Nanobody design against a Psychrobacter DUF3969 protein

The site on this DUF3969 domain-containing protein from Psychrobacter is a largely helical surface where isoleucines, a proline and a phenylalanine lie among glutamines and charged side chains. A binder has to cover the nonpolar patches without stranding the polar groups beside them. All structures and binding outcomes described here are computed, and none is measured in a laboratory.

Target sequence, possibly one domain of the protein: MNSNDMIVSTFLIGIIRLLRLGEISIDQAHFLIFCPGALSRIEENNDLKGLAPIITQALELEDILSILGIEKYQQELTQLEQILVKRLTFDGHEFL

Starting nanobody (VHH): EVQLVESGGGLVQAGGSLRLSCVASGISIEGAPMAWYRQPPGNERDWVATILEESTFYADSVKGRFTVSRDNAKNTLYLQMNSLEPEDTATYYCWDYAYDIWGQGTLVTVSS

The predicted pose of the binder on its target:
Amino acid sequence: MNSNDMIVSTFLIGIIRLLRLGEISIDQAHFLIFCPGALSRIEENNDLKGLAPIITQALELEDILSILGIEKYQQELTQLEQILVKRLTFDGHEFL
Amino acid sequence: EVQLVESGGGLVQAGGSLRLSCVASGISIEGAPMAWYRQPPGNERDWVATILEESTFYADSVKGRFTVSRDNAKNTLYLQMNSLEPEDTATYYCWDYAYDIWGQGTLVTVSS
Repeated sequence: MNSNDMIVSTFLIGIIRLLRLGEISIDQAHFLIFCPGALSRIEENNDLKGLAPIITQALELEDILSILGIEKYQQELTQLEQILVKRLTFDGHEFL
Repeated sequence: EVQLVESGGGLVQAGGSLRLSCVASGISIEGAPMAWYRQPPGNERDWVATILEESTFYADSVKGRFTVSRDNAKNTLYLQMNSLEPEDTATYYCWDYAYDIWGQGTLVTVSS
């Protein structure tokens, strides 16, 4: 895993954690990173494109909250956080 | 070299079952976050299922019908697909979140 991926992955964990705590809204996260423009920039970057599936899932968070409710939204946030943490801390990566 | 190779796809009647395999080489899948995705003909790649160490997650469209699992000794990820429907027709891909790699895919065609 390269350093740019590690930086953005860590940033995403932070955003997800703030969402889980209710300290930022999904609209604020959408403005920052969970938007089609950010997904396009990530897909274009060979260092970051491995994050594209995660960002794609995160684009659905607003609909999950509004249609399925807070419990399903919190479950999805938990899944995304766990994926990000496990990919960063996986034993085969030099980061750790 | 790191590779994921899917197999087990084919033509199956509605209501039937298939088991897909994804064999990893050059890496161990033990403990790695992994997923199955599928791409229906002419459509975008959709998430199907994810496996973390002790947890599994499924898209609503496949919940109760599909089961993701892994065999660390064979370094293989599985997708058991039951009660198949024509809407399950797609190329199925294995994804490794730890190494950011896709397999080449295996085609599943479900006929009515």

Numbering is sequential along each chain, with no antibody scheme applied. At the start, the binder's CDR3 lies against target Pro53, Ile54, Ile83 and Phe90, while its CDR2 meets target Gln79, Gln82, Ile83 and Lys86. Substitutions always refer to the binder, and each trial is made on the running best.

Trial 1. E54D and F57D in CDR2 are combined with A98V in CDR3. Glu54 has no steady contact, Phe57 rests on target Gln79, and Ala98 lies against target Phe90 with a backbone hydrogen bond to target His93. The variant is predicted to perform better than the starting design and becomes the running best. Asp54 remains free, and Val98 keeps Phe90 but loses the hydrogen bond. Asp57 forms a salt bridge with target Lys72, although it also presses against the like-charged Glu76. The pose shifts: binder Tyr37 reaches target Thr56, binder Trp47 reaches target Glu60, and binder Thr50 trades target Ile83 for a hydrogen bond to Gln57. No single substitution can be given the credit.

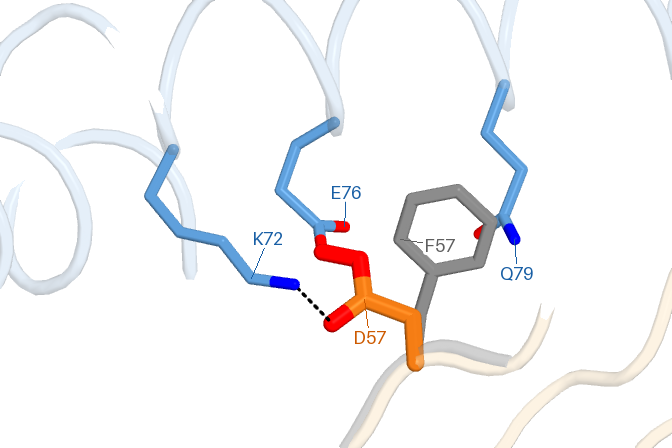
F57D with the old binder laid onto the new pose, showing the old side chain in gray, the new one in orange, and target Lys72, Glu76 and Gln79 in blue. Only one of the repeated predictions is pictured each time, with dashes for its possible hydrogen bonds; the discussion ignores those that don't recur across predictions.

Trial 2. S55D replaces a CDR2 serine that only grazes target Gln79. The variant gains predicted affinity, and Asp55 is carried forward. The aspartate makes the same marginal contact, so the contacts do not explain the gain.

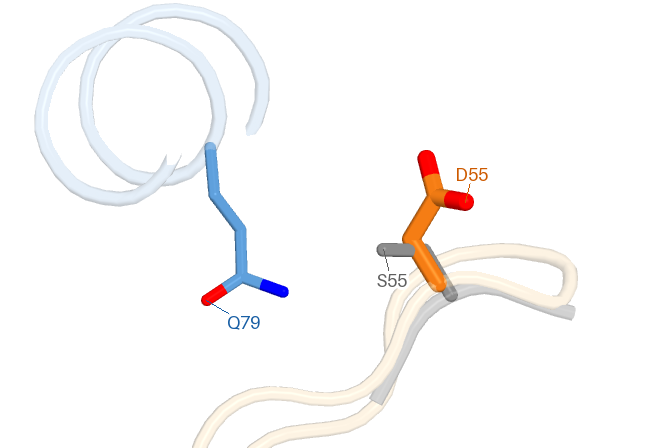
S55D beside target Gln79.

Trial 3. Y97V alters a CDR3 tyrosine that lies against target Ile54 and Ile83, hydrogen bonds to Gln57, and bonds through its backbone to Arg87. Were the binder to take on Y97V, the expected result would be a large loss of binding. The variant has no reliable placement on the target. Valine probably lacks both the reach to cover the isoleucines and the hydroxyl to engage the glutamine.

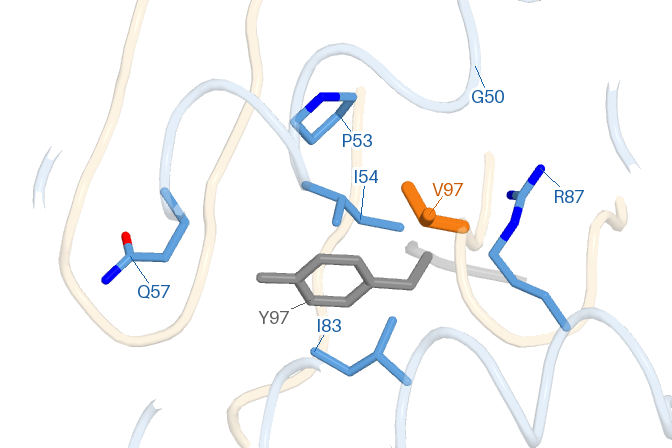
Y97V among target Ile54, Gln57, Ile83 and Arg87.

Trial 4. A59T enlarges a CDR2 alanine that just brushes target Glu60. Predicted affinity for A59T is severely compromised, and the complex cannot be modelled with confidence. A branched side chain may crowd this spot, though so faint a contact offers little explanation.

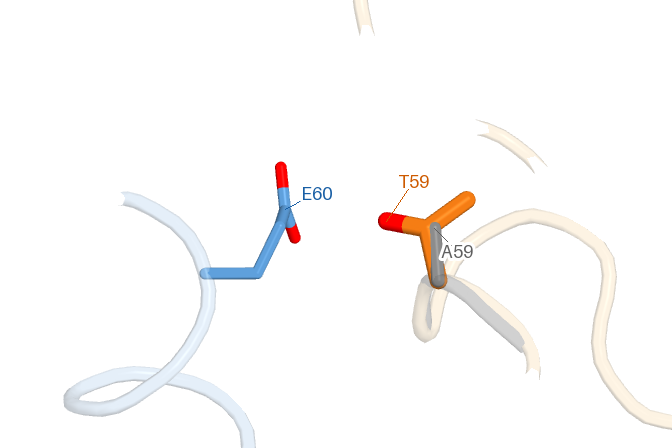
A59T near target Glu60, with the variant laid onto the earlier design's pose.

Trial 5. D57Q puts a longer, neutral amide in place of Asp57, which in the running best sits against target Glu76 and no longer shows the Lys72 salt bridge. If D57Q is tested, it is predicted to come out far behind the running best. No dependable binding geometry emerges. Removing the like charge is apparently not enough, and glutamine may be too long or flexible to settle here.

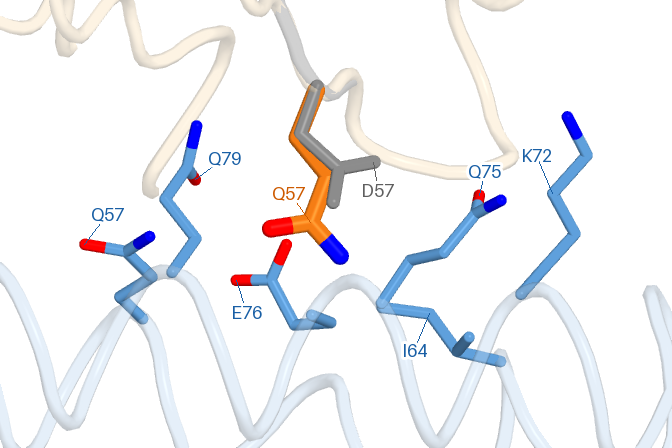
D57Q near target Gln75, Glu76 and Gln79, with the variant laid onto the earlier design's pose.

Trial 6. L52K introduces a positive charge where CDR2 Leu52 nestles against target Gln79, Gln82 and Lys86. The variant is predicted to perform far worse than the running best, and its position on the target is uncertain. Lysine plausibly gives up compact nonpolar packing while bringing a like charge toward Lys86.

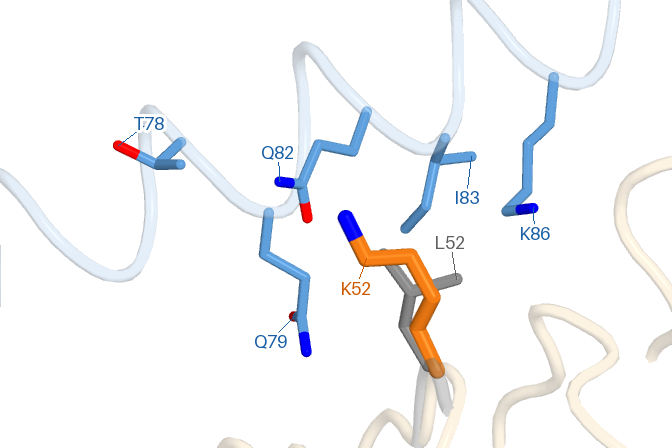
L52K near target Gln79, Gln82 and Lys86, with the variant laid onto the earlier design's pose.

Trial 7. D55H, A59N and Y97W are made together. Asp55 and Ala59 lightly touch target Gln79 and Glu60 respectively, while Tyr97 contacts target Ile54, Gln57, Ile83 and Arg87. The variant loses a great deal of predicted affinity and has no trustworthy pose. Lost charge at 55, added bulk at 59 and a larger ring at 97 could each contribute.

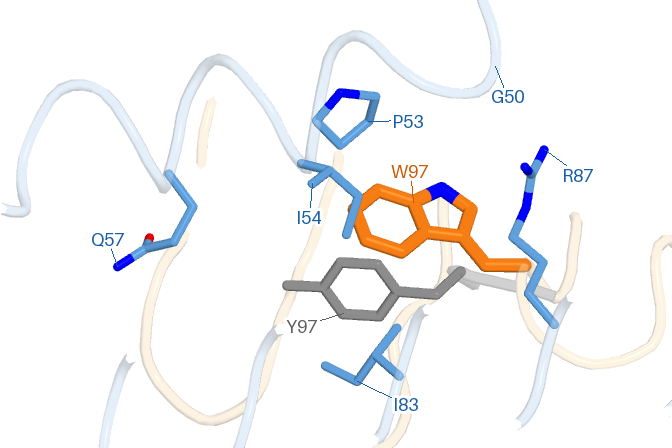
Y97W among target Pro53, Ile54, Gln57, Ile83 and Arg87.

Trial 8. D55S and D57F restore the starting residues near target Gln79 and Glu76, while V98D replaces the valine resting on target Phe90. With all three, the expected result is a large loss of binding. No convincing complex is found. A carboxylate is a poor partner for a phenyl ring, but its effect cannot be separated from those of the reversions.

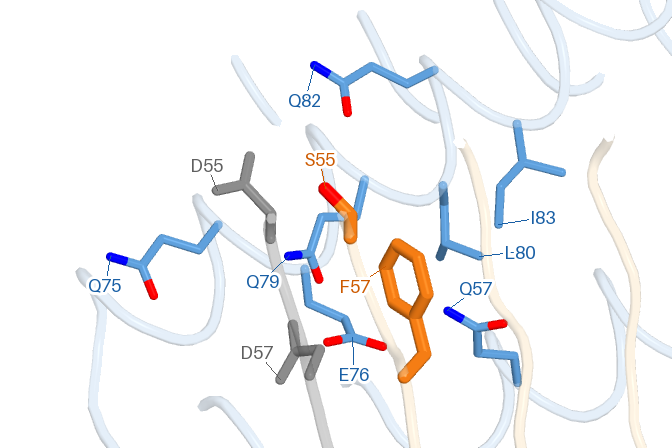
D57F and D55S near target Gln75, Glu76, Gln79 and Gln82.

Trial 9. V98W places a large aromatic group where Val98 meets target Phe90. Computed affinity is heavily compromised, and the binder's placement becomes unreliable. Since alanine and valine both fit here, the indole probably needs more room than the position offers.

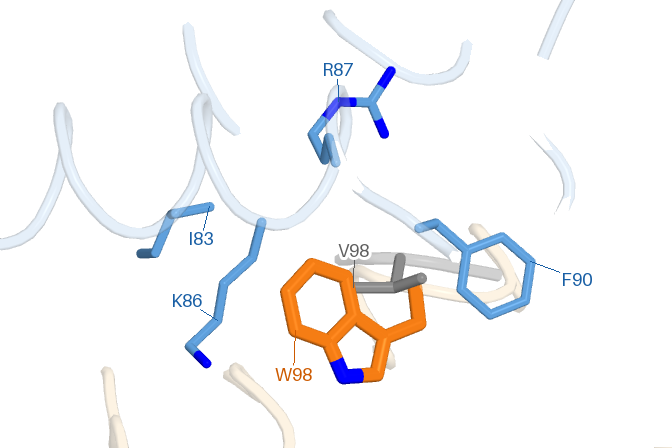
V98W near target Lys86, Arg87 and Phe90, with the variant laid onto the earlier design's pose.

Trial 10. L52M, D55N and D100E are three conservative substitutions. Leu52 contacts target Gln79, Gln82 and Lys86, and Asp55 skims Gln79. Asp100 in CDR3 touches target Gly50 and forms a salt bridge with Arg87, close to the like-charged Asp5. The combination is expected to come out far behind the running best. Without a credible pose, the loss cannot be traced to greater flexibility at 52, neutralization at 55 or extra length at 100.

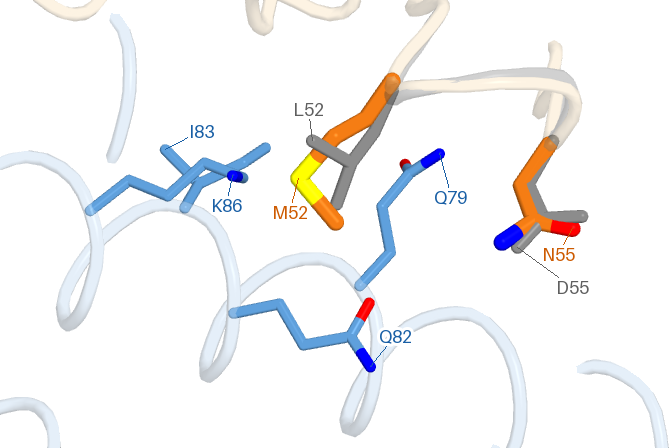
L52M and D55N near target Gln79, Gln82 and Lys86, with the variant laid onto the earlier design's pose.

Trial 11. Y97W is now made alone, replacing the tyrosine that spans target Ile54 and Ile83 and hydrogen bonds to Gln57. This variant is predicted to perform far worse than the running best, with no well-defined docking. Given the valine result, neither nonpolar nor aromatic character seems sufficient, and tyrosine's shape and hydroxyl probably both matter. This substitution could by itself account for trial 7.

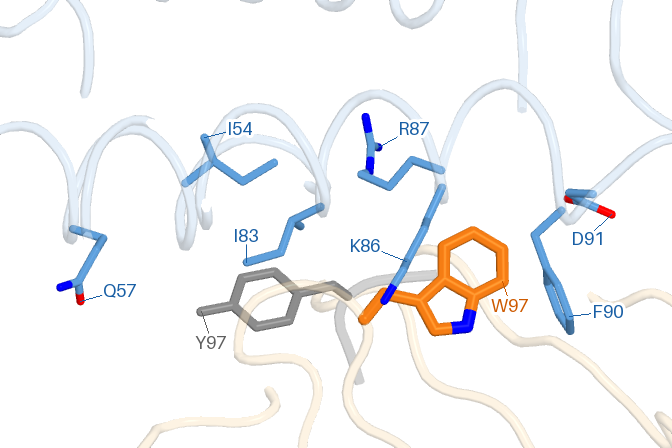
Y97W among target Ile54, Gln57, Ile83, Arg87 and Phe90.

Trial 12. P33V, Y97T and D100N change the CDR1 proline lying on target Lys86, the tyrosine over target Ile54 and Ile83, and the aspartate paired with target Arg87. The variant loses predicted affinity by a wide margin and cannot be placed with assurance. Threonine's hydroxyl is probably on too short a side chain to stand in for tyrosine's, although losing proline's rigidity or aspartate's charge may also count.

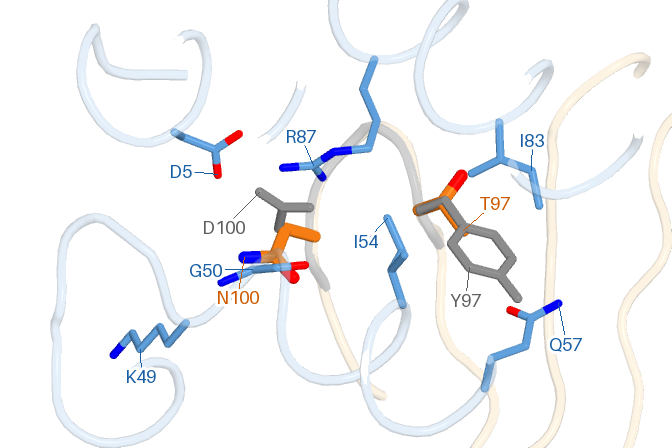
Y97T and D100N near target Asp5, Ile54, Gln57, Ile83 and Arg87, with the variant laid onto the earlier design's pose.

Trial 13. W95Y exchanges aromatic residues in CDR3, where Trp95 covers target Gly50 and Pro53. Were the binder to adopt it, the model anticipates a large loss of binding. The arrangement of the complex is left in doubt. Glycine and proline present a shallow surface, which a broad indole probably covers better than a phenol.

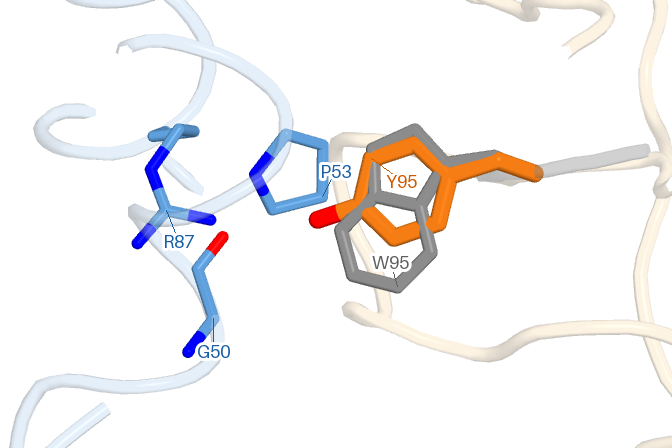
W95Y near target Gly50, Pro53 and Arg87, with the variant laid onto the earlier design's pose.

Trial 14. Y99F removes the hydroxyl from a CDR3 tyrosine lying against target Phe90. Predicted affinity is essentially unaltered, and the running best keeps Tyr99. Phe99 makes the same contact, which suggests that the ring does the work here.

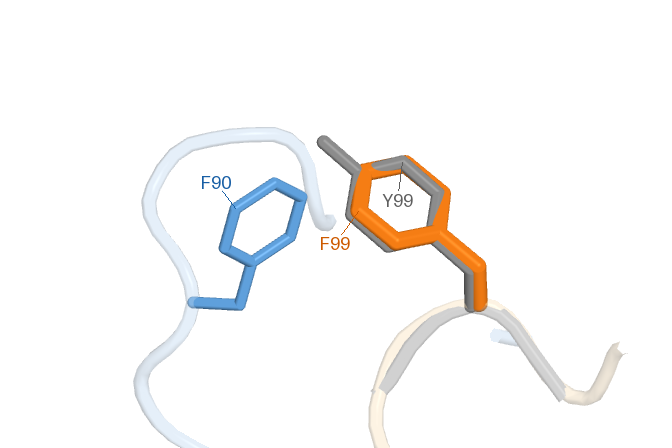
Y99F beside target Phe90.

Trial 15. L52I, Y97W and D100E are combined. Leu52 meets target Gln79, Gln82 and Lys86, Tyr97 joins the target isoleucine patch to Gln57, and Asp100 pairs with target Arg87. The variant is expected to come out behind the running best, and it is set aside. It does have a pose, though a shifted one. Ile52 trades Gln79 for Ile83, and Glu100 keeps the salt bridge. Trp97 retains the isoleucines and the backbone bond to Arg87 and adds target Pro53, but loses the Gln57 hydrogen bond. Binder Ala32 and Glu53 pick up target Phe90 and Lys86, while binder Tyr37 lets go of target Pro53 and Thr56. The lost hydrogen bond and Tyr37 contacts may explain the deficit, but why it is milder than with Y97W alone is unclear.

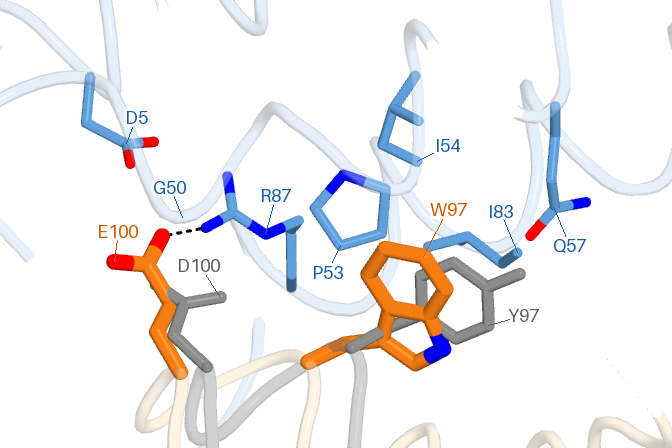
Y97W and D100E near target Pro53, Ile54, Gln57, Ile83 and Arg87.

Trial 16. D57T puts a short, neutral hydroxyl side chain in place of the aspartate pressed against target Glu76. The variant is predicted to perform far better than the running best and replaces it. Thr57 fits against target Gln75, Glu76 and Gln79, hydrogen bonding to Glu76 and Gln79. Binder Asp55 and the backbone of binder Thr56 now hydrogen bond to target Gln75, binder Trp47 reaches target Ile64, and binder Lys63 is no longer close to target Lys72. Threonine likely turns a repulsion into a hydrogen bond, with a compact shape that glutamine lacks.

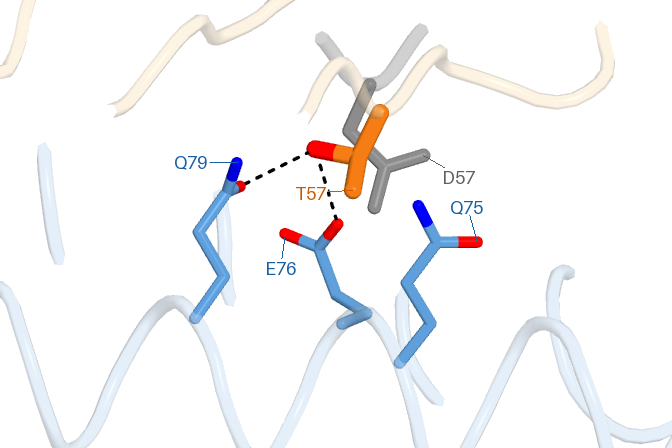
D57T beside target Gln75, Glu76 and Gln79.

The overall best is the trial 16 design, which differs from the start by E54D, S55D, F57T and A98V. It is predicted to bind far better than the starting nanobody, with a confidently modelled interface.

Final sequence: EVQLVESGGGLVQAGGSLRLSCVASGISIEGAPMAWYRQPPGNERDWVATILEDDTTYADSVKGRFTVSRDNAKNTLYLQMNSLEPEDTATYYCWDYVYDIWGQGTLVTVSS

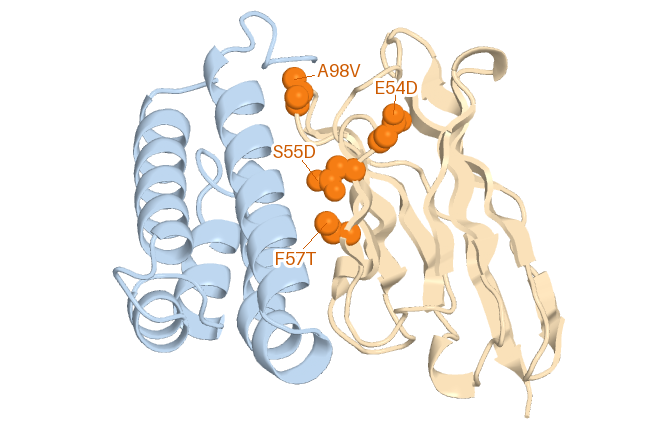
The whole final complex, with the target pale blue, the binder pale orange and the side chains that differ from the start as orange spheres.

On this target, the predictions favor aromatic cover from CDR3. Binder Tyr97 lies over target Ile54 and Ile83 while hydrogen bonding to Gln57, and binder Trp95 covers target Pro53, helped by framework Tyr37 and Trp102. Target Phe90 suits a small nonpolar residue at binder position 98 and an aromatic ring at 99, with or without a hydroxyl.

In CDR2, they favor short polar side chains facing target Gln75, Glu76 and Gln79, above all threonine at 57, supported by aspartate at 55. Leucine at 52 and alanine at 59 are best retained. Binder Asp100 is never changed alone and its salt bridge is absent from the final model, so its importance remains open.

The predictions weigh against replacing Tyr97, a smaller ring at 95, tryptophan at 98, threonine at 59, lysine at 52 near target Lys86, and either an acid or a long amide at 57 beside target Glu76.